The target is the Cro transcriptional regulator, or a domain of it.

Target sequence: MSSFKTIISHCGVIHIAKAAKISPRAVYKWLARDCLPRTEFTGETNYSEIISDLSGGTYSPDEVRAAGRYQPNQAA

Starting antibody Fv (heavy chain H:, light chain L:, each numbered sequentially): VH: EVQLLQSGAELVRPGALVKLSCKASGFTITSISVHWVKQRPEQGLEWFGWILPKYDYIIYDPKFQGKASITADTSSNTAYLQLSSLTSEDTAVYYCAGAKLRHRELPYWGQGTSVTVSS VL: DVLMTQTPLSLPVSLGDQASISCRSSQSLVASNGDNNLEWYLQKPGQSPKLLIYKASNRASGVPDRFSGSGSGTDFTLKISRVEAEDLGVYYCFQGLHYPATFGGGTKLEIK

A model of the two together, with the target as the first chain:
Amino acid sequence: MSSFKTIISHCGVIHIAKAAKISPRAVYKWLARDCLPRTEFTGETNYSEIISDLSGGTYSPDEVRAAGRYQPNQAA
Amino acid sequence: EVQLLQSGAELVRPGALVKLSCKASGFTITSISVHWVKQRPEQGLEWFGWILPKYDYIIYDPKFQGKASITADTSSNTAYLQLSSLTSEDTAVYYCAGAKLRHRELPYWGQGTSVTVSS
Amino acid sequence: DVLMTQTPLSLPVSLGDQASISCRSSQSLVASNGDNNLEWYLQKPGQSPKLLIYKASNRASGVPDRFSGSGSGTDFTLKISRVEAEDLGVYYCFQGLHYPATFGGGTKLEIK
């Protein structure tokens, strides 16, 4: 239902970067790839929980993670 | 029991600065968002900002940017509201209210702090 | 800013009457997950606001079942099936989905 871009736009790139203590450039890289970094899926990072908290619960961590999973076959 | 306990009434002069507190008990302040709500005499409720203490993440209503400064101290389990350059328009009751993370409803309210700005 | 318009501003009733309060928002309060992010609060004289209804239709803990909320999108209603003296005060709708969060202007429920 909700795309990764929609989720990131809802919370705001700058707000996500600040809360996660990373650069806005890193978040823009997620948007360019339409996915979260590999570390989110290995358990090394908790970006999905942070984004869920910022959304006021609109998106669960699992929903954020699912939307941000790499999708090799993306039709335009 | 989950409670938000606010500091006592303030009587201050125009141009002064006041810092109000909102202490959480029965839970850690990092488990909630803290919202600040203004109510002028005989008027309605006006939300003007919130903080997520877990992330030190703050959003203000733009109309209150520069007037209000919202902070939290997780070691004392307390949120703070600082109001600067006070005028008669700042005379109001100020409430803090709490929501659980990922919730927008505000089930927990402080008792309010009355701020009176008089010349 | 999302404008929250409540009607009526004042609602005089007799005890035992049904009361109905309307709230309209200038933007949809439906989140992407389908929830209607509209709350109702009651502020009794000299007291802090108290949560009555969340997500348009869910009663908060301890709220009597004579209170019911309904509506979706931009149109919401709070109903009180049989008004009691303890229900008197000012009712506010609230949205926290769009920043800044906003309250409606309030509806004063009072005795005729």
């Amino acid at each position: 239902m909700s795309s990764f871009k929609t989720i990131i736009s809802h919370c705001g790139v700058i707000h996500i970067a600040k809360a996660a203590k990373i650069s806005p450039r890193a978040v823009y890289k997620w948007l360019a790839r339409d996915c979260l970094p590999r570390t989110e899926f290995t358990g090394e990072t908790n970006y999905s929980e942070i984004i869920s908290d910022l959304s006021g619960g609109t998106y669960s961590p699992d929903e954020v993670r699912a939307a941000g999973r790499y999708q090799p076959n993306q039709a335009a | 029991e989950v409670q938000l306990l606010q500091s006592g009434a303030e009587l201050v002069r125009p141009g002064a600065l006041v810092k109000l507190s909102c202490k959480a008990s029965g839970f850690t302040i990092t488990s909630i968002s803290v919202h600040w709500v203004k109510q002028r005499p005989e008027q309605g409720l006006e939300w003007f900002g919130w903080i997520l203490p877990k992330y030190d993440y703050i959003i203000y209503d733009p109309k209150f940017q520069g007037k209000a400064s919202i902070t939290a101290d997780t070691s004392s389990n307390t949120a703070y509201l600082q109001l600067s350059s006070l005028t008669s328009e700042d005379t109001a009751v100020y409430y803090c209210a709490g929501a659980k993370l990922r919730h927008r409803e505000l089930p927990y309210w402080g008792q309010g702090t009355s701020v009176t700005v008089s010349s | 800013d999302v404008l929250m318009t409540q009607t009526p501003l004042s609602l005089p009733v007799s005890l035992g009457d049904q009361a109905s309060i309307s709230c309209r928002s200038s933007q949809s309060l439906v989140a992407s997950n389908g929830d209607n992010n509209l709350e109702w609060y009651l502020q009794k004289p000299g007291q802090s606001p108290k949560l009555l209804i969340y997500k348009a239709s869910n009663r908060a803990s301890g709220v009597p079942d004579r209170f019911s909320g309904s509506g979706s999108g931009t149109d919401f209603t709070l109903k009180i099936s049989r008004v009691e003296a303890e229900d008197l005060g000012v009712y506010y709708c609230f949205q926290g989905l769009h920043y800044p969060a906003t309250f409606g202007g309030g509806t004063k429920l009072e005795i005729k």

Every structure and every effect on binding described here comes from computation, not from experiment.

What happens when the starting design receives H:p.Tyr55Phe + H:p.Arg102Leu? The variant is strongly disfavored by the calculation and cannot be placed reliably on the target. In the starting design, H:Tyr55 in CDR-H2 rests against target Ala19, Ile50 and Asp53 and hydrogen-bonds to Asp53. H:Arg102 in CDR-H3 forms a salt bridge with the same aspartate and a hydrogen bond with Ser52. Neither replacement can supply these bonds, a likely cause, though the blame cannot be divided. The starting design remains the running best.

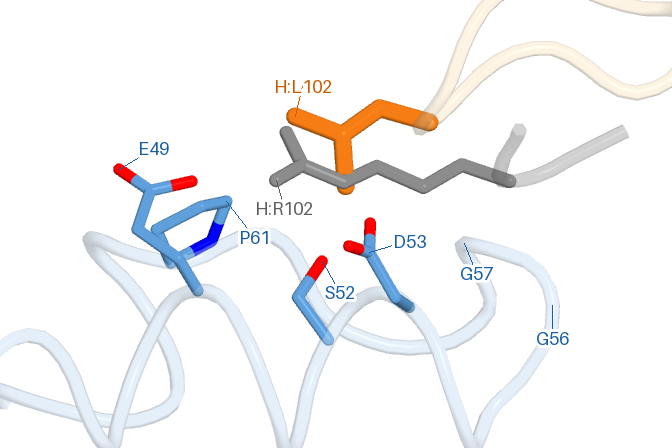
H:p.Arg102Leu near target Ser52, Asp53 and Pro61, with the old side chain gray, the new one orange and target residues blue. Each close-up shows one of several predicted models, with close polar atoms joined by dashes; the discussion ignores those that don't recur across predictions.

How does H:p.Tyr57Leu, in CDR-H2, fare? It is predicted to strengthen binding and becomes the running best. The tyrosine hydrogen-bonds to target His15 and lies against His15 and Leu54; leucine gives up the bond and contacts His15 and Lys18. Elsewhere, H:Leu101 reaches Asp53 and L:Asn33 bonds to the Thr58 backbone. The smaller side chain may let neighboring loops settle more closely.

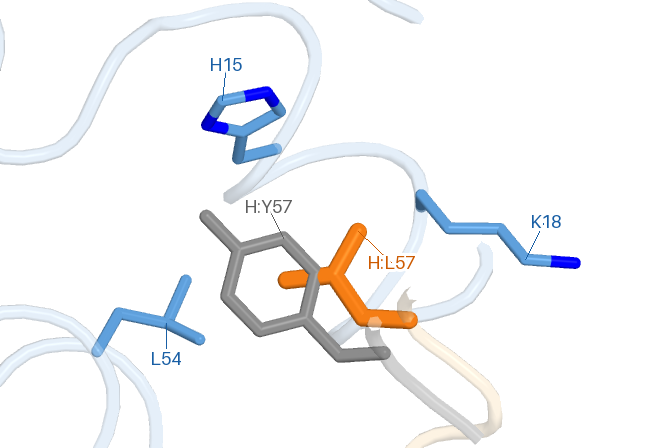
H:p.Tyr57Leu beside target His15, Lys18 and Leu54.

What about H:p.Leu57Ser + H:p.Lys100Arg + H:p.Arg104His? Predicted binding is essentially unchanged, so none is kept. Serine only grazes target His15 and Leu54, and position 100 in CDR-H3 has no lasting contact with either side chain. Histidine at 104 retains the arginine's contact with Gly56 and bond to Thr58, but not its bonds to His10 and the Ser55 backbone. New contacts, from H:Leu52 to Leu54 and from H:Asp56 to Lys18, may offset the losses.

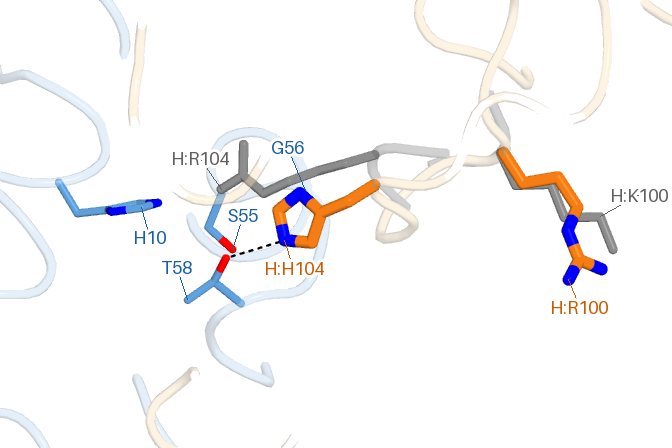
H:p.Arg104His and H:p.Lys100Arg, with target His10, Ser55, Gly56 and Thr58.

Where does H:p.Tyr55Phe + H:p.Leu57Phe + L:p.Leu97Asp lead? This combination is predicted to diminish binding and is set aside. H:Phe55 covers the same target patch as tyrosine, plus Leu54, but has no hydroxyl to offer Asp53. H:Phe57 trades Lys18 for Leu54, and aspartate at 97 in CDR-L3 loses a faint touch on His10. The missing hydrogen bond is a plausible cause, although the other mutations may contribute.

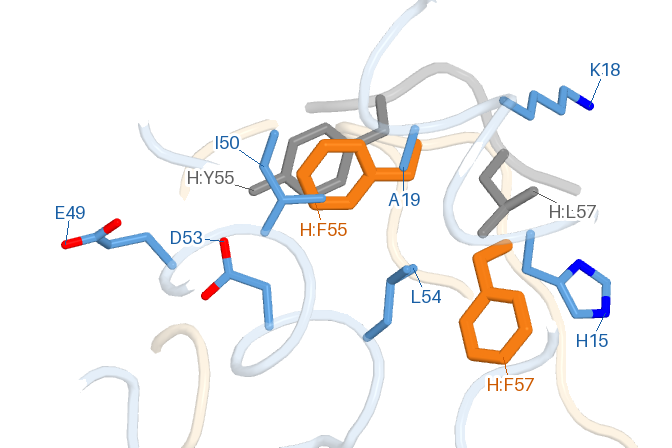
H:p.Tyr55Phe and H:p.Leu57Phe among target His15, Lys18, Ala19, Ile50, Asp53 and Leu54.

How does the calculation judge H:p.Tyr55Asn + H:p.Ile59Lys? It disfavors the pair heavily and finds no dependable binding arrangement, so the running best stands. Asparagine can donate a hydrogen bond but is probably too short to replace a ring spanning target Ala19, Ile50 and Asp53. Lysine, meanwhile, puts a charge where H:Ile59, also in CDR-H2, leans on His15.

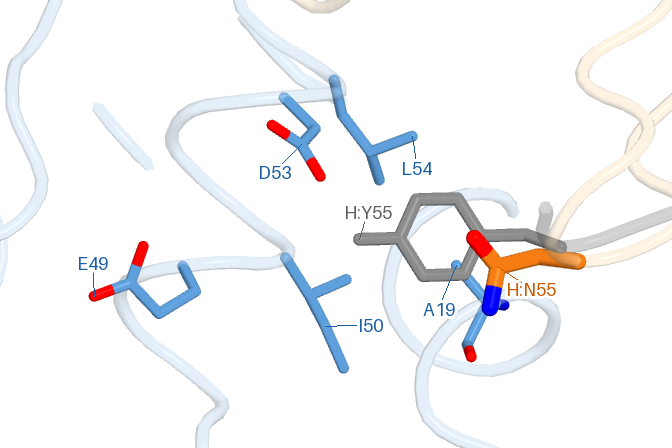
H:p.Tyr55Asn laid onto the earlier design's pose, near target Ala19, Ile50, Asp53 and Leu54.

What does H:p.Arg104Thr do on its own? It is predicted to weaken binding and is not adopted. Arginine reaches from CDR-H3 to hydrogen-bond with target His10, Thr58 and the Ser55 backbone, whereas the short threonine just brushes Gly56. L:Ser32 also loses its bond to Tyr59. Added contacts from H:Leu52 and H:Leu57 to Leu54 apparently do not compensate in this setting.

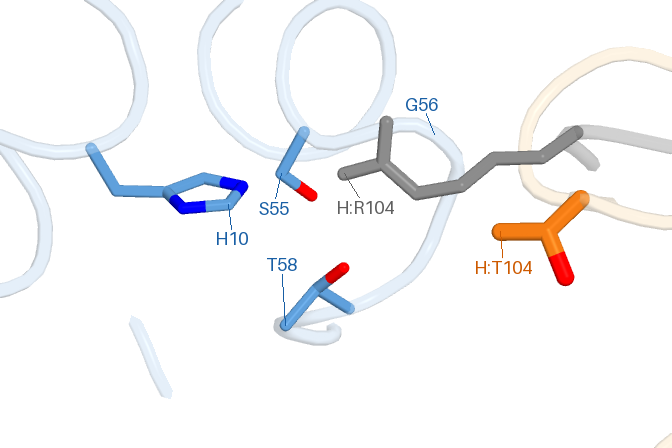
H:p.Arg104Thr near target His10, Ser55, Gly56 and Thr58.

And H:p.Tyr55Arg + H:p.Arg102His + H:p.Arg104Lys? The calculation disfavors this variant, leaving the running best in place. H:Arg55 gains a salt bridge to target Asp53 but leaves Ala19, and H:Lys104 preserves much of what arginine does. H:His102, however, only skims the surface where arginine pairs with Glu49 and Asp53. The binder shifts, drawing H:Leu57 off His15 and Lys18, so the cost cannot be pinned on one site.

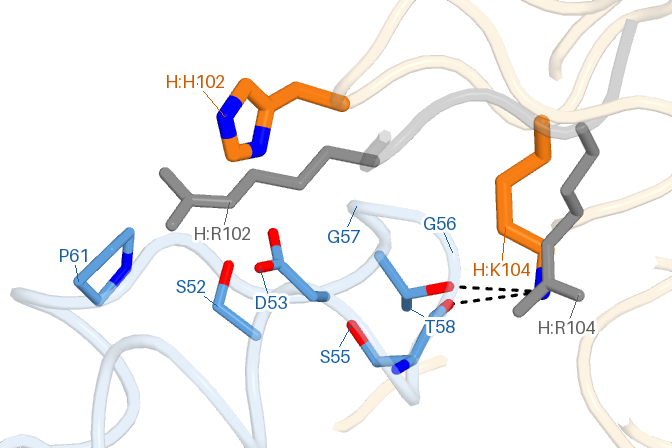
H:p.Arg102His and H:p.Arg104Lys along target Ser52, Asp53, Gly56, Gly57 and Thr58.

What follows from H:p.Tyr55Gln + H:p.Ile59Val? Binding is predicted to weaken greatly, no trustworthy complex emerges, and the pair is dropped. Valine is a mild trim of the isoleucine that meets target His15, so suspicion falls mainly on glutamine. It can hydrogen-bond, but lacks the broad ring that tyrosine sets against Ala19 and Ile50.

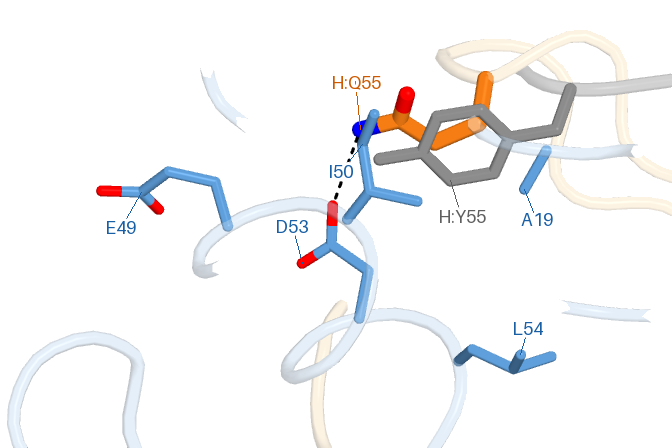
H:p.Tyr55Gln beside target Ala19, Ile50, Asp53 and Leu54.

How does H:p.Tyr55Arg + H:p.Leu101Ile compare with the running best? It is predicted to diminish binding and is not carried forward. Isoleucine in CDR-H3 touches target Asp53 just as leucine does. H:Arg55 again forms a salt bridge with Asp53 and abandons Ala19, while H:Leu57 slips off Lys18. Since H:Lys54 and H:Arg102 already pair with that aspartate, more positive charge may be worth less than the tyrosine's fit.

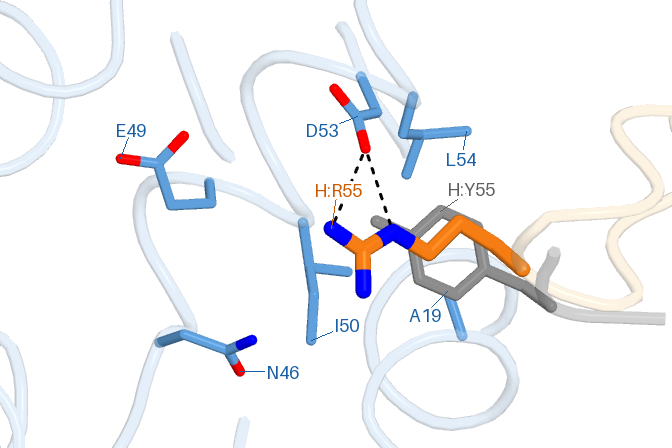
H:p.Tyr55Arg near target Ala19, Glu49, Ile50 and Asp53.

What is the effect of H:p.Trp50Val + H:p.Leu106Phe + L:p.Tyr99Arg? The set is favored by the calculation and becomes the running best. In CDR-L3, L:Tyr99 has no persistent target contact, whereas the long, flexible arginine hydrogen-bonds to His15 and the Cys11 backbone. H:Leu57 also picks up Leu54. The arginine is the most visible explanation, but the heavy-chain mutations, in CDR-H2 and CDR-H3, could help shape the loops even though neither site engages the target.

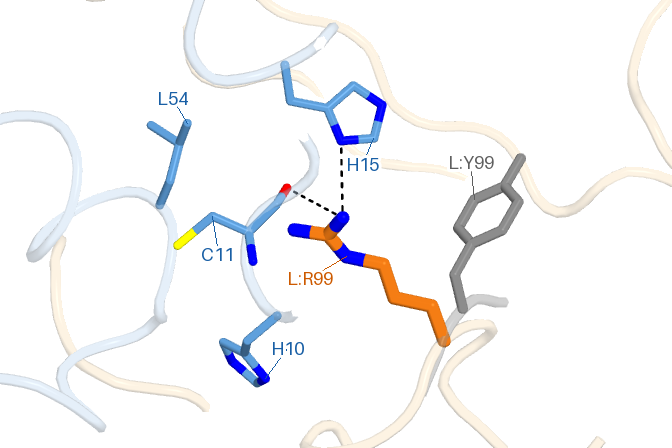
L:p.Tyr99Arg with target His10, Cys11, His15 and Leu54.

What comes of H:p.Arg104Thr + L:p.Asn37Tyr? Together they are predicted to boost binding, and both join the running best. Threonine gives up the arginine's bonds to target Ser55 and Thr58 but sits against Gly56. In CDR-L1, tyrosine reaches Thr58 where asparagine makes no stable contact. H:His103 gains a backbone-to-backbone bond with Gly56, L:Leu97 meets Thr58 and L:Ser32 bonds to Glu63, though H:Arg102 loses its bond to Ser52. Threonine alone is disfavored in an earlier design, so context matters: perhaps it now makes room for the light chain to close on this target loop.

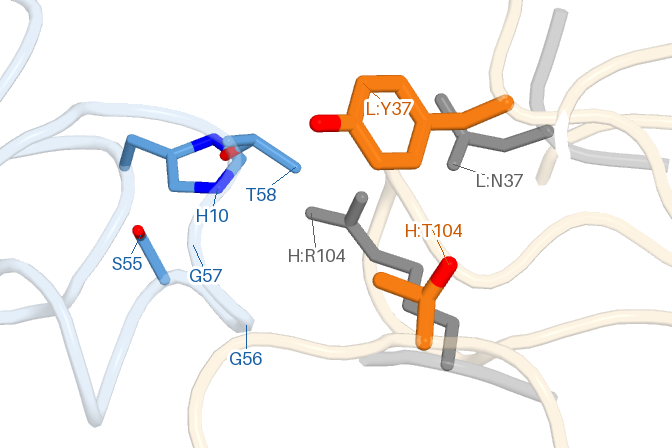
H:p.Arg104Thr and L:p.Asn37Tyr around target Ser55, Gly56, Gly57 and Thr58.

How is H:p.Lys54Tyr + H:p.Ile59Leu + L:p.Tyr37Phe received? Predicted binding diminishes sharply, and all are discarded. Tyrosine at 54 in CDR-H2 forfeits the lysine's salt bridge to target Asp53 and finds no new partner. L:Phe37 leaves Thr58 and merely grazes Gly57, while H:Leu59 keeps the His15 contact. H:Thr104 also loses Gly56, and L:Arg99 its bond to Cys11. The missing charge and hydroxyl are both reasonable suspects.

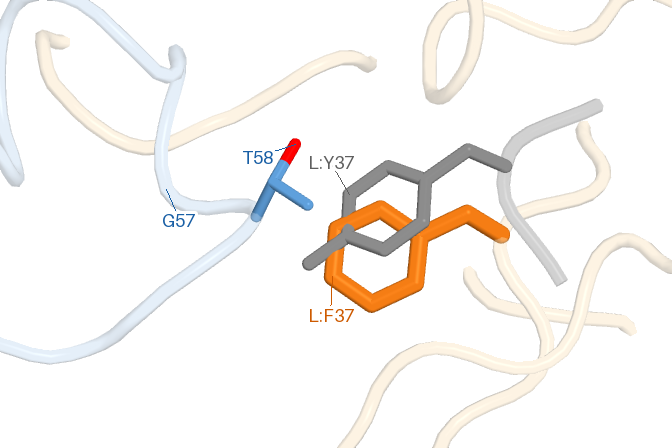
L:p.Tyr37Phe beside target Gly57 and Thr58.

What does L:p.Ser32His, in CDR-L1, change? The calculation is about neutral on it, so serine stays. Histidine keeps the hydrogen bond to target Glu63, adds one to the Thr58 backbone and lies against Tyr59 and Glu63. The contacts do not explain why this richer set brings no predicted gain.

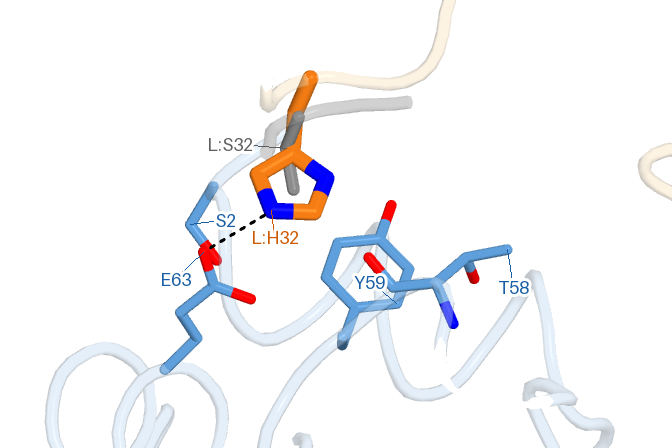
L:p.Ser32His near target Thr58, Tyr59 and Glu63.

Where does H:p.Leu57Trp + H:p.Arg102Ser leave the design? Binding is predicted to weaken severely, so the running best holds. Tryptophan hydrogen-bonds to target His15 but loses Lys18, and the salt bridge from H:Asp56 to Lys18 disappears. H:Ser102 bonds to Ser52 and Asp53, yet cannot replace the arginine's salt bridges to Glu49 and Asp53 or its reach to Gly57 and Pro61. Losing that arginine probably matters most, as every variant without it is disfavored, although it is never mutated alone.

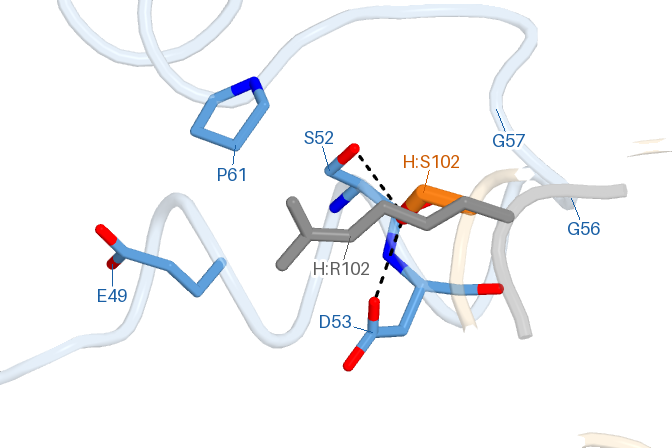
H:p.Arg102Ser near target Glu49, Ser52, Asp53, Gly57 and Pro61.

What happens with L:p.Asn33Ser? Predicted binding stays about level, and the mutation is not kept. This CDR-L1 asparagine makes only glancing contact with target Gly57 and Thr58, and serine makes none that lasts, suggesting there is little to lose here.

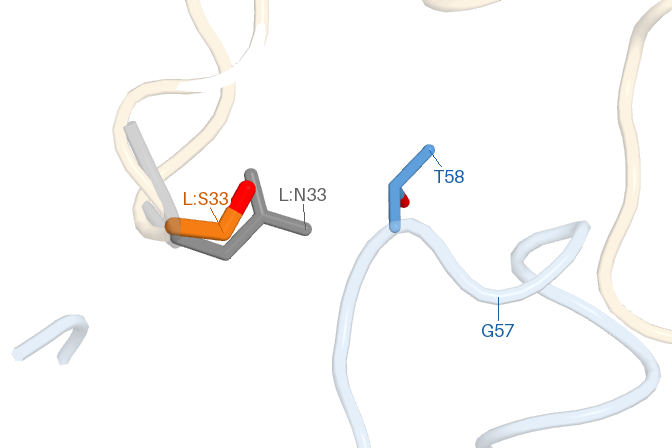
L:p.Asn33Ser near target Gly57 and Thr58.

The overall best design carries H:p.Trp50Val + H:p.Tyr57Leu + H:p.Arg104Thr + H:p.Leu106Phe + L:p.Asn37Tyr + L:p.Tyr99Arg. It is predicted to bind far more strongly than the starting design, with a confidently modelled interface.

Final sequence: VH: EVQLLQSGAELVRPGALVKLSCKASGFTITSISVHWVKQRPEQGLEWFGVILPKYDLIIYDPKFQGKASITADTSSNTAYLQLSSLTSEDTAVYYCAGAKLRHTEFPYWGQGTSVTVSS VL: DVLMTQTPLSLPVSLGDQASISCRSSQSLVASNGDNYLEWYLQKPGQSPKLLIYKASNRASGVPDRFSGSGSGTDFTLKISRVEAEDLGVYYCFQGLHRPATFGGGTKLEIK

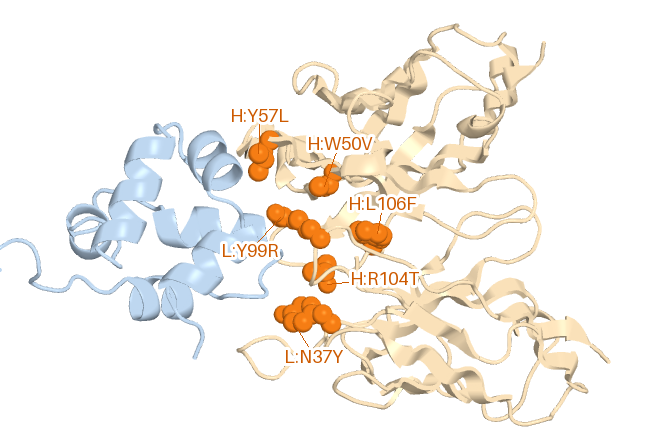
The whole final complex, with the target pale blue, the binder pale orange and side chains that differ from the start as orange spheres.

What, then, does this target want? The predictions favor a binder centered on the helix bearing target Asp53, with positive charges from H:Lys54 and H:Arg102, the latter long enough to reach Glu49 too. H:Tyr55 supplies both a ring for Ala19 and Ile50 and a hydroxyl for Asp53. Every variant replacing one of these residues is disfavored, although always alongside other mutations.

Around target His15, Lys18 and Leu54, the predictions favor medium-sized nonpolar side chains at H:Leu57 and H:Ile59, with H:Asp56 pairing with Lys18 and L:Arg99 reaching the Cys11 and Leu54 backbones. Along the Gly56 to Thr58 loop, they favor small H:Thr104 in company with L:Tyr37. L:Ser32 and L:Asn33 tolerate the replacements tried. The predictions argue against removing the charges that face Asp53, exchanging H:Tyr55 for a side chain with only part of its chemistry, putting bulky rings at heavy-chain position 57, or shortening H:Arg104 with nothing else to engage Thr58.